# Side-chain substitutions in a nanobody against a bacterial SCP2 domain-containing protein

The target is a bacterial SCP2 domain-containing protein: MRLSILLFFIYQVLWIASRVNTRFKAFIRKAKVRLMIKTADGRHARLFVFDQGRVSTATGPDHDFDAALVWQDPGTAVSVMLKRSQEAVFYAAAEGKLKVEGMSVYALWFDEAVKQAM

The starting nanobody, numbered sequentially like the target, is: DVQLVESGGGLVQPGGSLRLSCAASGRDFSKYVFGWFRQAPGKAREFVVAITNKGDILDAVSLEGRFTISRDNAKNTVYLQINSLRPEDTAVYYCASERPRRRGRYYSGLFLEYWGQGTLVTVSS

The predicted pose of the binder on its target:
């Protein structure tokens, strides 16, 4: 599975949840979060935008964000994210396979949002 | 650098309320993001809630609105109000902080930069 496909799928899940999942709607109602997921070489990047109940997305690395999850490479990103485990993400970060730009609290919040939407 | 000291923990009954405080020492309190985390015995540390330097609040889903964070920039203090306490809220509560950093800087890990020693909250009859 390619990283760009996985990121678009995650967006679709978040967007659908924002339209139909009552608990998720409440969770994102007041959130103002811009979370970038990208690879270190800049070849893969997707922005996830939560704006007070609205979920949107954009591709490319040249967007403002509150935090960015920067994966060493797309294979690592896919492998870790498919485990659906906060522990796996923490271990990847501890090993230097994942780095965070900006403020890490936004990344922690985004992880909770994905969990809630799925 | 900033140092964080939590206080206000203790023994409370189910259904009760408790207010935790996090006193921050250092300059530029208003520029820092603050978060509360907790760790129950035998469990991993989990994110509870954060307040950004802009005043935005980021809640964890599992809290059901029972946890309210606030900050008082004049007193260099962050608060966590915990209502409708349940036995599963028993944990050591940690205050943590980070300052927004310039773009292009990377961090290893997902945790905030500065941490307090923790304050114990026990919920039992």
């Amino acid at each position: 599975m390619r990283l760009s496909i996985l990121l678009f799928f995650i967006y679709q899940v978040l967007w659908i949840a924002s339209r139909v999942n009552t608990r998720f709607k409440a969770f994102i109602r007041k959130a103002k979060v811009r979370l970038m997921i990208k690879t270190a070489d800049g070849r893969h990047a997707r922005l996830f935008v939560f704006d007070q109940g609205r979920v949107s997305t954009a591709t490319g690395p040249d967007h403002d964000f509150d935090a960015a999850l920067v994966w060493q490479d797309p294979g690592t990103a896919v492998s870790v994210m498919l485990k659906r485990s906060q522990e796996a993400v923490f271990y990847a970060a501890a090993e230097g396979k994942l780095k965070v730009e900006g403020m890490s609290v936004y990344a922690l919040w985004f992880d909770e949002a994905v969990k809630q939407a799925m | 650098d900033v140092q964080l000291v939590e206080s206000g923990g203790g023994l409370v009954q189910p259904g009760g309320s408790l207010r935790l405080s996090c006193a921050a020492s250092g300059r530029d309190f208003s520029k820092y993001v603050f978060g509360w985390f907790r760790q129950a015995p035998g469990k991993a540390r989990e994110f509870v809630v954060a307040i950004t330097n802009k005043g935005d609040i980021l809640d964890a889903v599992s809290l059901e609105g029972r946890f309210t964070i606030s900050r008082d920039n004049a007193k260099n203090t962050v608060y966590l109000q915990i209502n409708s306490l349940r036995p599963e809220d028993t944990a050591v509560y940690y205050c943590a902080s980070e300052r927004p950093r310039r773009r292009g800087r990377y961090y290893s890990g997902l945790f905030l930069e500065y941490w307090g020693q923790g304050t114990l909250v026990t919920v039992s009859s």

Every structure and outcome here reflects how a prediction model sees the interface, not a laboratory measurement.

## Step 1: Leu110→Tyr

In the binder's CDR3 loop, Leu110 rests against target Val89 and hydrogen-bonds through its backbone to target Ser104. Tyrosine is favored by the calculation, and this variant becomes the parent sequence, the best design so far and the basis for further substitutions. The binder shifts, and Tyr110 meets target Phe90, a pairing of aromatic rings that may explain the gain.

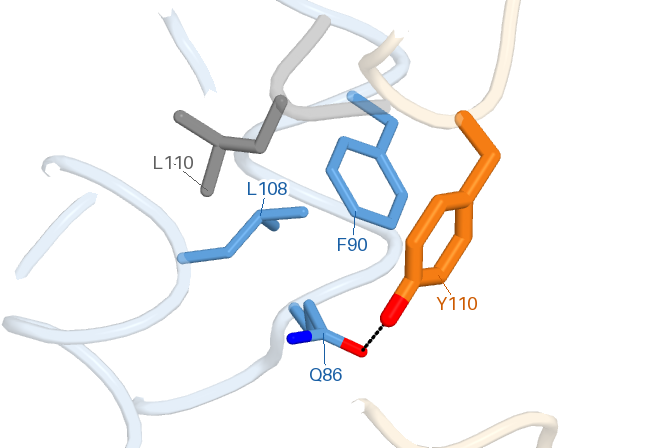
Leu110→Tyr near target Gln86, Phe90 and Leu108, with the old side chain overlaid in gray, the new one orange and target residues blue. In every panel, a dashed line is a polar contact in that particular model; only those that persist from model to model count as bonds in the text.

## Step 2: Glu98→Pro

Glu98 of CDR3 lies against target Met103 and Ser104, hydrogen-bonding to the Ser104 side chain and the backbone of Ser104 and Val105. With proline, predicted binding is far weaker, and the parent sequence stays. The model cannot place the variant reliably. Proline probably removes a polar anchor and may also distort the loop.

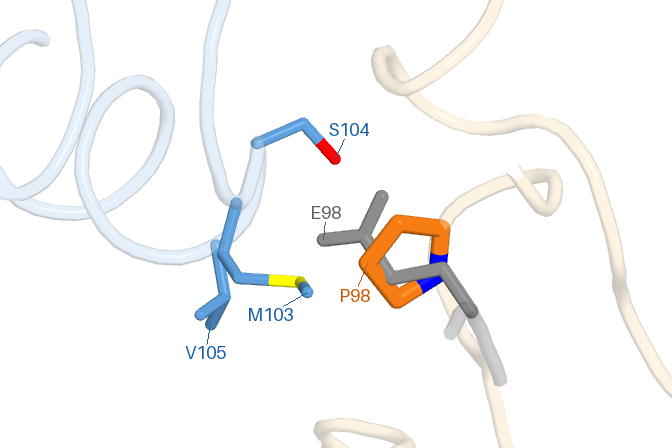
Glu98→Pro beside target Met103, Ser104 and Val105.

## Step 3: Arg102→Ser, Arg103→Gln, Arg105→Glu, Tyr106→Ser

Within CDR3, Arg102 and Arg103 have no steady partners, Arg105 pairs backbones with target Val100, and Tyr106 touches target Gly96, Leu98 and Lys99. The variant ranks higher, and all four substitutions carry forward.

In a shifted pose, Gln103 lies against target Asp64 and Phe65 and hydrogen-bonds to the His63 backbone, while the other new residues only graze the surface. Binder Tyr107 takes over the pairing with Val100. Shedding clustered positive charges may help the loop settle, but no single substitution can be credited.

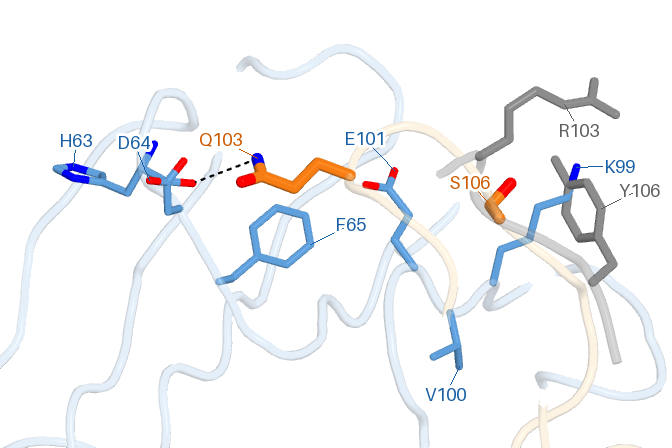
Tyr106→Ser and Arg103→Gln with target His63 to Phe65 and Lys99 to Glu101.

## Step 4: Phe111→Gly

Phe111 of CDR3 contacts target Phe90 and Leu108. Predicted binding is essentially unchanged with glycine, and the parent sequence keeps phenylalanine. The Gly111 backbone hydrogen-bonds to target Ser104, perhaps offsetting the lost nonpolar contact.

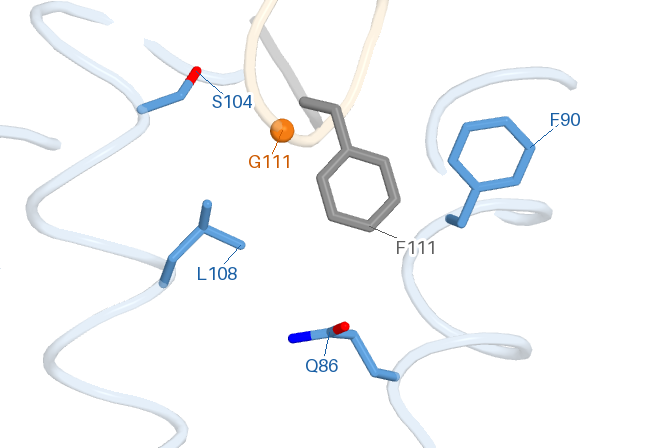
Phe111→Gly among target Gln86, Phe90, Ser104 and Leu108.

## Step 5: Val33→Lys, Leu112→Val

Val33 of CDR1 sits against target Met103 and Val105, and Leu112 of CDR3 also touches Val105. The pair is strongly disfavored by the calculation and is dropped. Lys33 reaches target Met103 and Tyr106, while Val112 merely brushes Ser104. Target Val105 loses its contacts with both positions and with binder Ala50, so poorer burial of this hydrophobic residue is a likely cause.

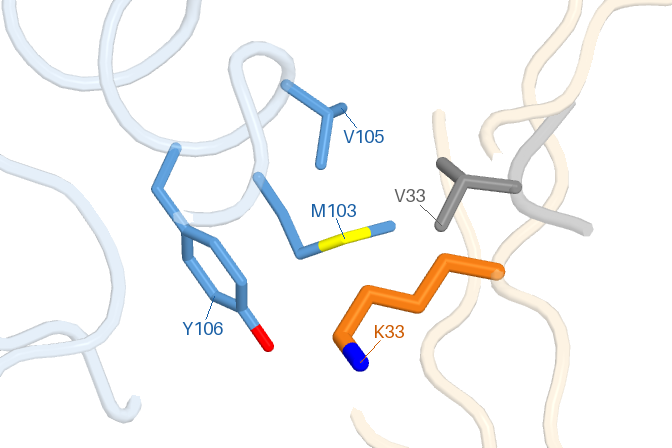
Val33→Lys beside target Met103, Val105 and Tyr106.

## Step 6: Leu58→Ile, Arg101→Asn, Gly104→Ser, Phe111→Ile

Leu58 of CDR2 covers Val105, Tyr106 and Trp109 on a target helix. In CDR3, Arg101 touches target Gly102, the Gly104 backbone hydrogen-bonds to target Glu101, and Phe111 meets target Phe90 and Leu108. Predicted binding is greatly reduced, so the parent sequence stands.

Ile58 keeps the helix contacts, but Asn101 and Ser104 disengage and Ile111 only grazes the target. Binder Gln103 also loses its packing, suggesting that the damage lies mainly in CDR3.

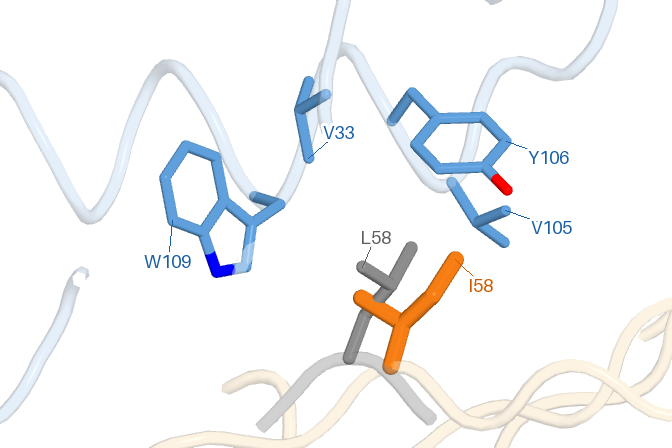
Leu58→Ile with target Val33, Val105, Tyr106 and Trp109.

## Step 7: Thr52→Ile, Leu58→Gln, Ser106→Asp, Leu112→Val

Thr52 of CDR2 touches target Tyr106, on the helix that binder Leu58 and Leu112 also contact, while Ser106 skims target Lys99 to Glu101. This combination ranks far lower and is discarded.

The binder moves, with Ile52 against target Val105 and Tyr106, and Asp106 against the like-charged target Glu101. Gln58 has no steady contact, and Val112 leaves Val105. Both charge repulsion and lost hydrophobic cover could contribute.

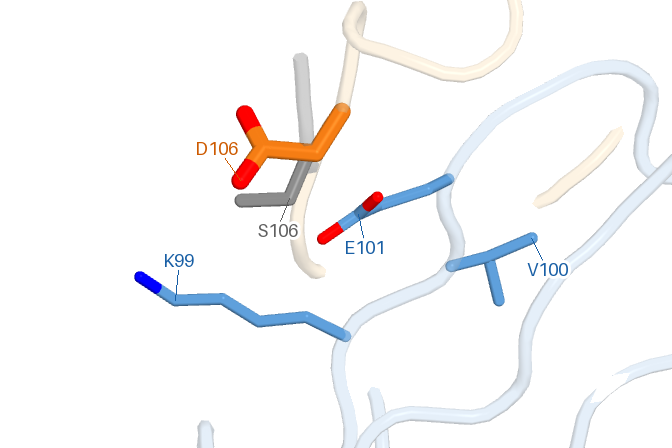
Ser106→Asp alongside target Lys99, Val100 and Glu101.

## Step 8: Gln103→Tyr

Binder Gln103 engages the target loop from His63 to Phe65. Tyrosine gives weaker predicted binding, so glutamine remains. The ring finds no steady partner, and binder Phe47 loses contact with target Leu108. A slender, flexible amide seems better suited to this loop's backbone.

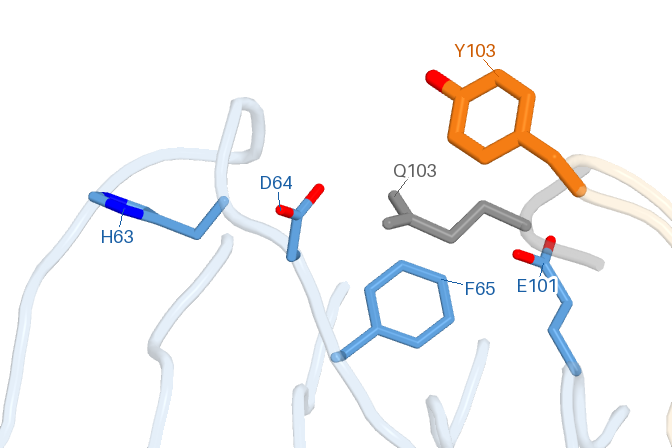
Gln103→Tyr near target His63, Asp64, Phe65 and Glu101.

## Step 9: Asp56→Glu, Leu58→Asn, Tyr107→His, Tyr110→Phe

In CDR2, Asp56 grazes target Tyr106 and Leu58 covers the helix. In CDR3, Tyr107 pairs with target Val100, and Tyr110 contacts target Leu69, Val89, Phe90 and Leu108. The calculation strongly disfavors the set, and none of it is kept.

His107 preserves the pairing and Phe110 retains nonpolar neighbors, but Glu56 loses touch and Asn58 holds only target Trp109. As in step 7, a polar residue at 58 may uncover the helix, although neither step isolates that effect.

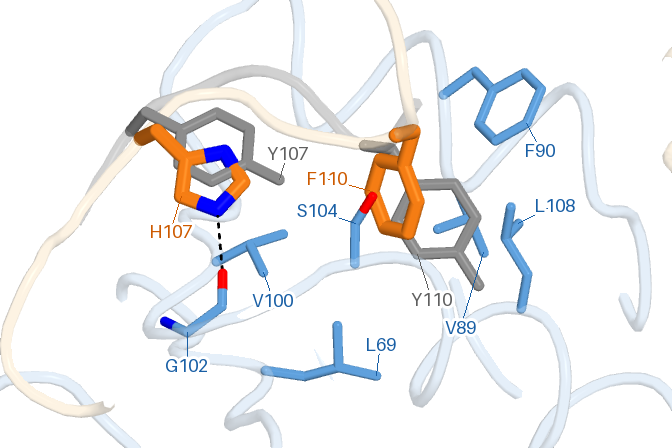
Tyr110→Phe and Tyr107→His amid target residues including Leu69, Val89, Phe90, Val100 and Leu108.

## Step 10: Leu58→Val, Pro100→Ala

Binder Leu58 lies on target Val105, Tyr106 and Trp109, while Pro100 of CDR3 scarcely reaches target Met103. Predicted binding is improved, and both substitutions enter the parent sequence.

The new residues keep the same partners. Elsewhere, binder Arg101 gains hydrogen bonds to target Ser104 and the Gly102 backbone, and framework Phe47 reaches target Val105, though framework Val61 loses contacts. A smaller side chain at 58 or a freer backbone at 100 may permit this adjustment.

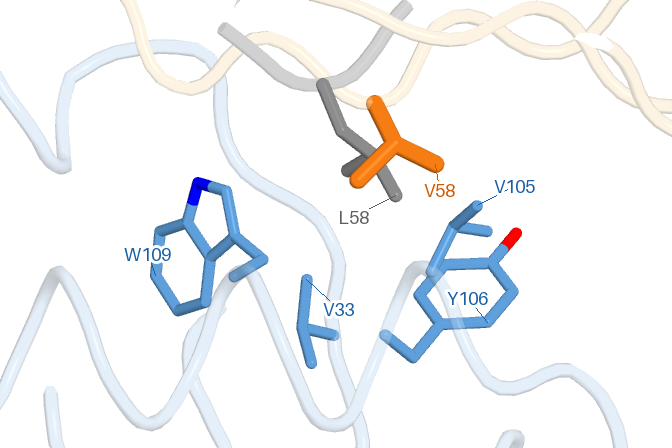
Leu58→Val with target Val33, Val105, Tyr106 and Trp109.

## Step 11: Thr52→Met, Glu98→Ser, Arg101→His, Ser108→Ile

Binder Thr52 now touches target Met103, Glu98 and Arg101 hydrogen-bond along target Gly102 to Val105, and Ser108 of CDR3 brushes target Ala93, Ala94 and Lys99. The variant ranks far below the parent sequence and is set aside. No reliable pose emerges, so contacts cannot explain the result, though step 2 makes the loss of Glu98 a plausible cause.

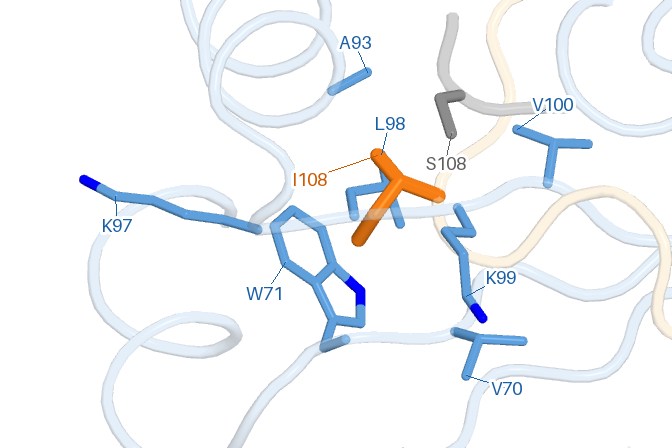
Ser108→Ile, overlaid on the earlier pose, near target residues including Ala93, Lys99 and Val100.

## Step 12: Thr52→Val, Arg101→Ala, Gln103→Phe, Tyr110→Gly

Binder Thr52 meets target Met103, Arg101 hydrogen-bonds to target Gly102 and Ser104, and Gln103 to the target Phe65 backbone. Tyr110 nestles against target Val89, Phe90 and Leu108. Predicted binding is reduced, leaving the parent sequence in place.

Val52, Ala101 and Phe103 still touch the target, but those hydrogen bonds vanish, and Gly110 cannot fill the space of a ring. Either loss may matter, despite new backbone bonds to target Val100.

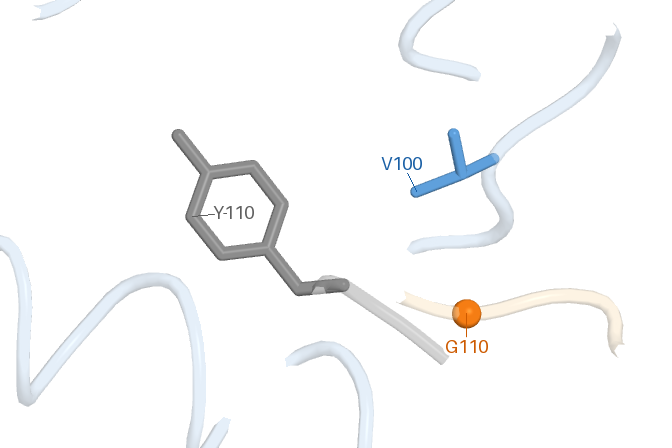
Tyr110→Gly near target Val100, with the old binder overlaid on the new pose.

## Step 13: Asn53→Leu, Asp56→Phe, Phe111→Thr, Leu112→Trp

Asn53 and Asp56 of CDR2 lightly touch target Met103 and Tyr106, respectively. Binder Phe111 contacts target Gln86, Phe90 and Leu108, and Leu112 meets target Val105. Much weaker predicted binding rules the set out.

Leu53 stays peripheral and Thr111 disengages, while Phe56 gains target Ala31, Val33, Tyr106 and Trp109, and Trp112 reaches target Ser104 and Leu108. Framework Phe37 and Phe47 lose helix contacts, so the added bulk may disturb the existing fit.

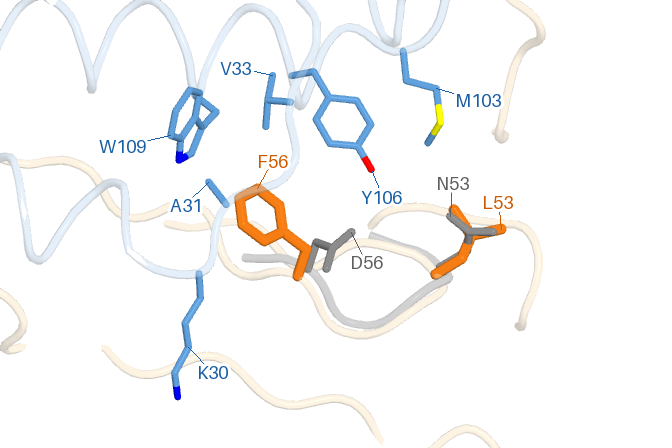
Asp56→Phe and Asn53→Leu with target Lys30, Ala31, Val33, Met103, Tyr106 and Trp109.

## Step 14: Tyr110→Pro

Binder Tyr110 occupies the patch formed by target Val89, Phe90 and Leu108. Proline is disfavored by the calculation and is not adopted. It makes no lasting contact, and binder Arg101 loses its hydrogen bond to target Ser104. Binder Phe111 picks up Val89, apparently without making up for the missing ring.

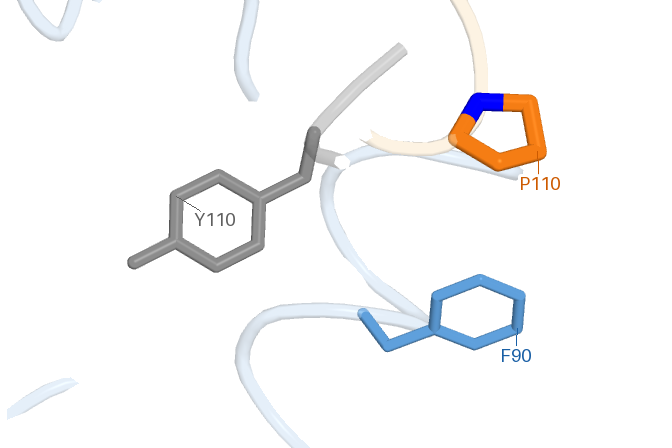
Tyr110→Pro near target Phe90, with the old binder overlaid on the new pose.

## Step 15: Val58→Leu, Tyr107→Ser

Binder Val58 rests on the target helix, and Tyr107 pairs backbones with target Val100. The variant ranks lower, and the parent sequence is retained. Leu58 and Ser107 keep the same interactions, so the contacts do not explain the decline. A preference for valine would agree with step 10, but neither step tests it alone.

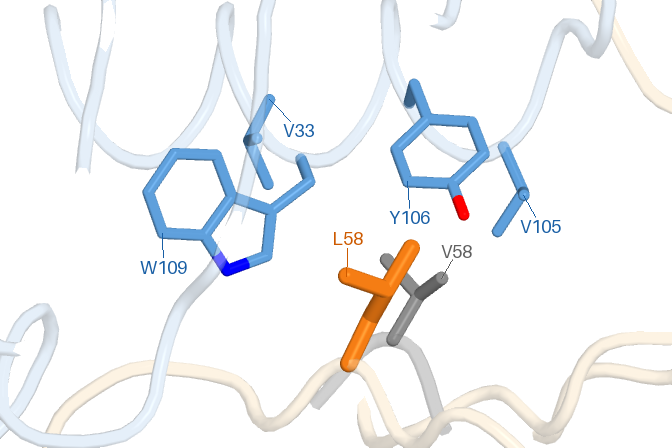
Val58→Leu with target Val33, Val105, Tyr106 and Trp109.

## The final design and what the predictions favor

The best design comes from step 10 and ranks far higher than the start. It carries Leu58→Val, Pro100→Ala, Arg102→Ser, Arg103→Gln, Arg105→Glu, Tyr106→Ser and Leu110→Tyr, and its interface is predicted with confidence.

Its sequence is: DVQLVESGGGLVQPGGSLRLSCAASGRDFSKYVFGWFRQAPGKAREFVVAITNKGDIVDAVSLEGRFTISRDNAKNTVYLQINSLRPEDTAVYYCASERARSQGESYSGYFLEYWGQGTLVTVSS

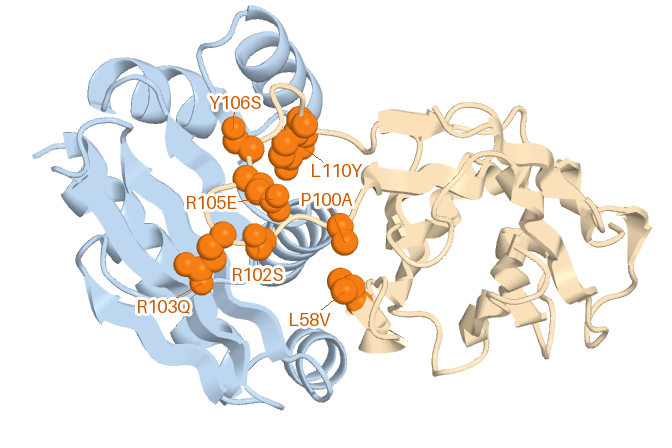
The final complex, with the target pale blue, the binder pale orange and the substituted side chains as orange spheres.

The predictions favor nonpolar cover for the target helix bearing Val105, Tyr106, Leu108 and Trp109, supplied by binder Val33, Phe37, Phe47, Ala50, Val58 and Leu112. Beside target Phe90, tyrosine at binder position 110 is preferred to leucine or proline, whereas the ring at 111 appears dispensable.

They also favor well-placed polar groups in CDR3: Glu98 and Arg101 around target Ser104, glutamine over tyrosine at 103 beside target Phe65, and a backbone that pairs with target Val100 and Gly102.

The clearest substitution to avoid is proline in place of Glu98. On the less certain evidence of combined substitutions, the predictions also discourage lysine at binder position 33, polar amides at 58, and valine or tryptophan at 112.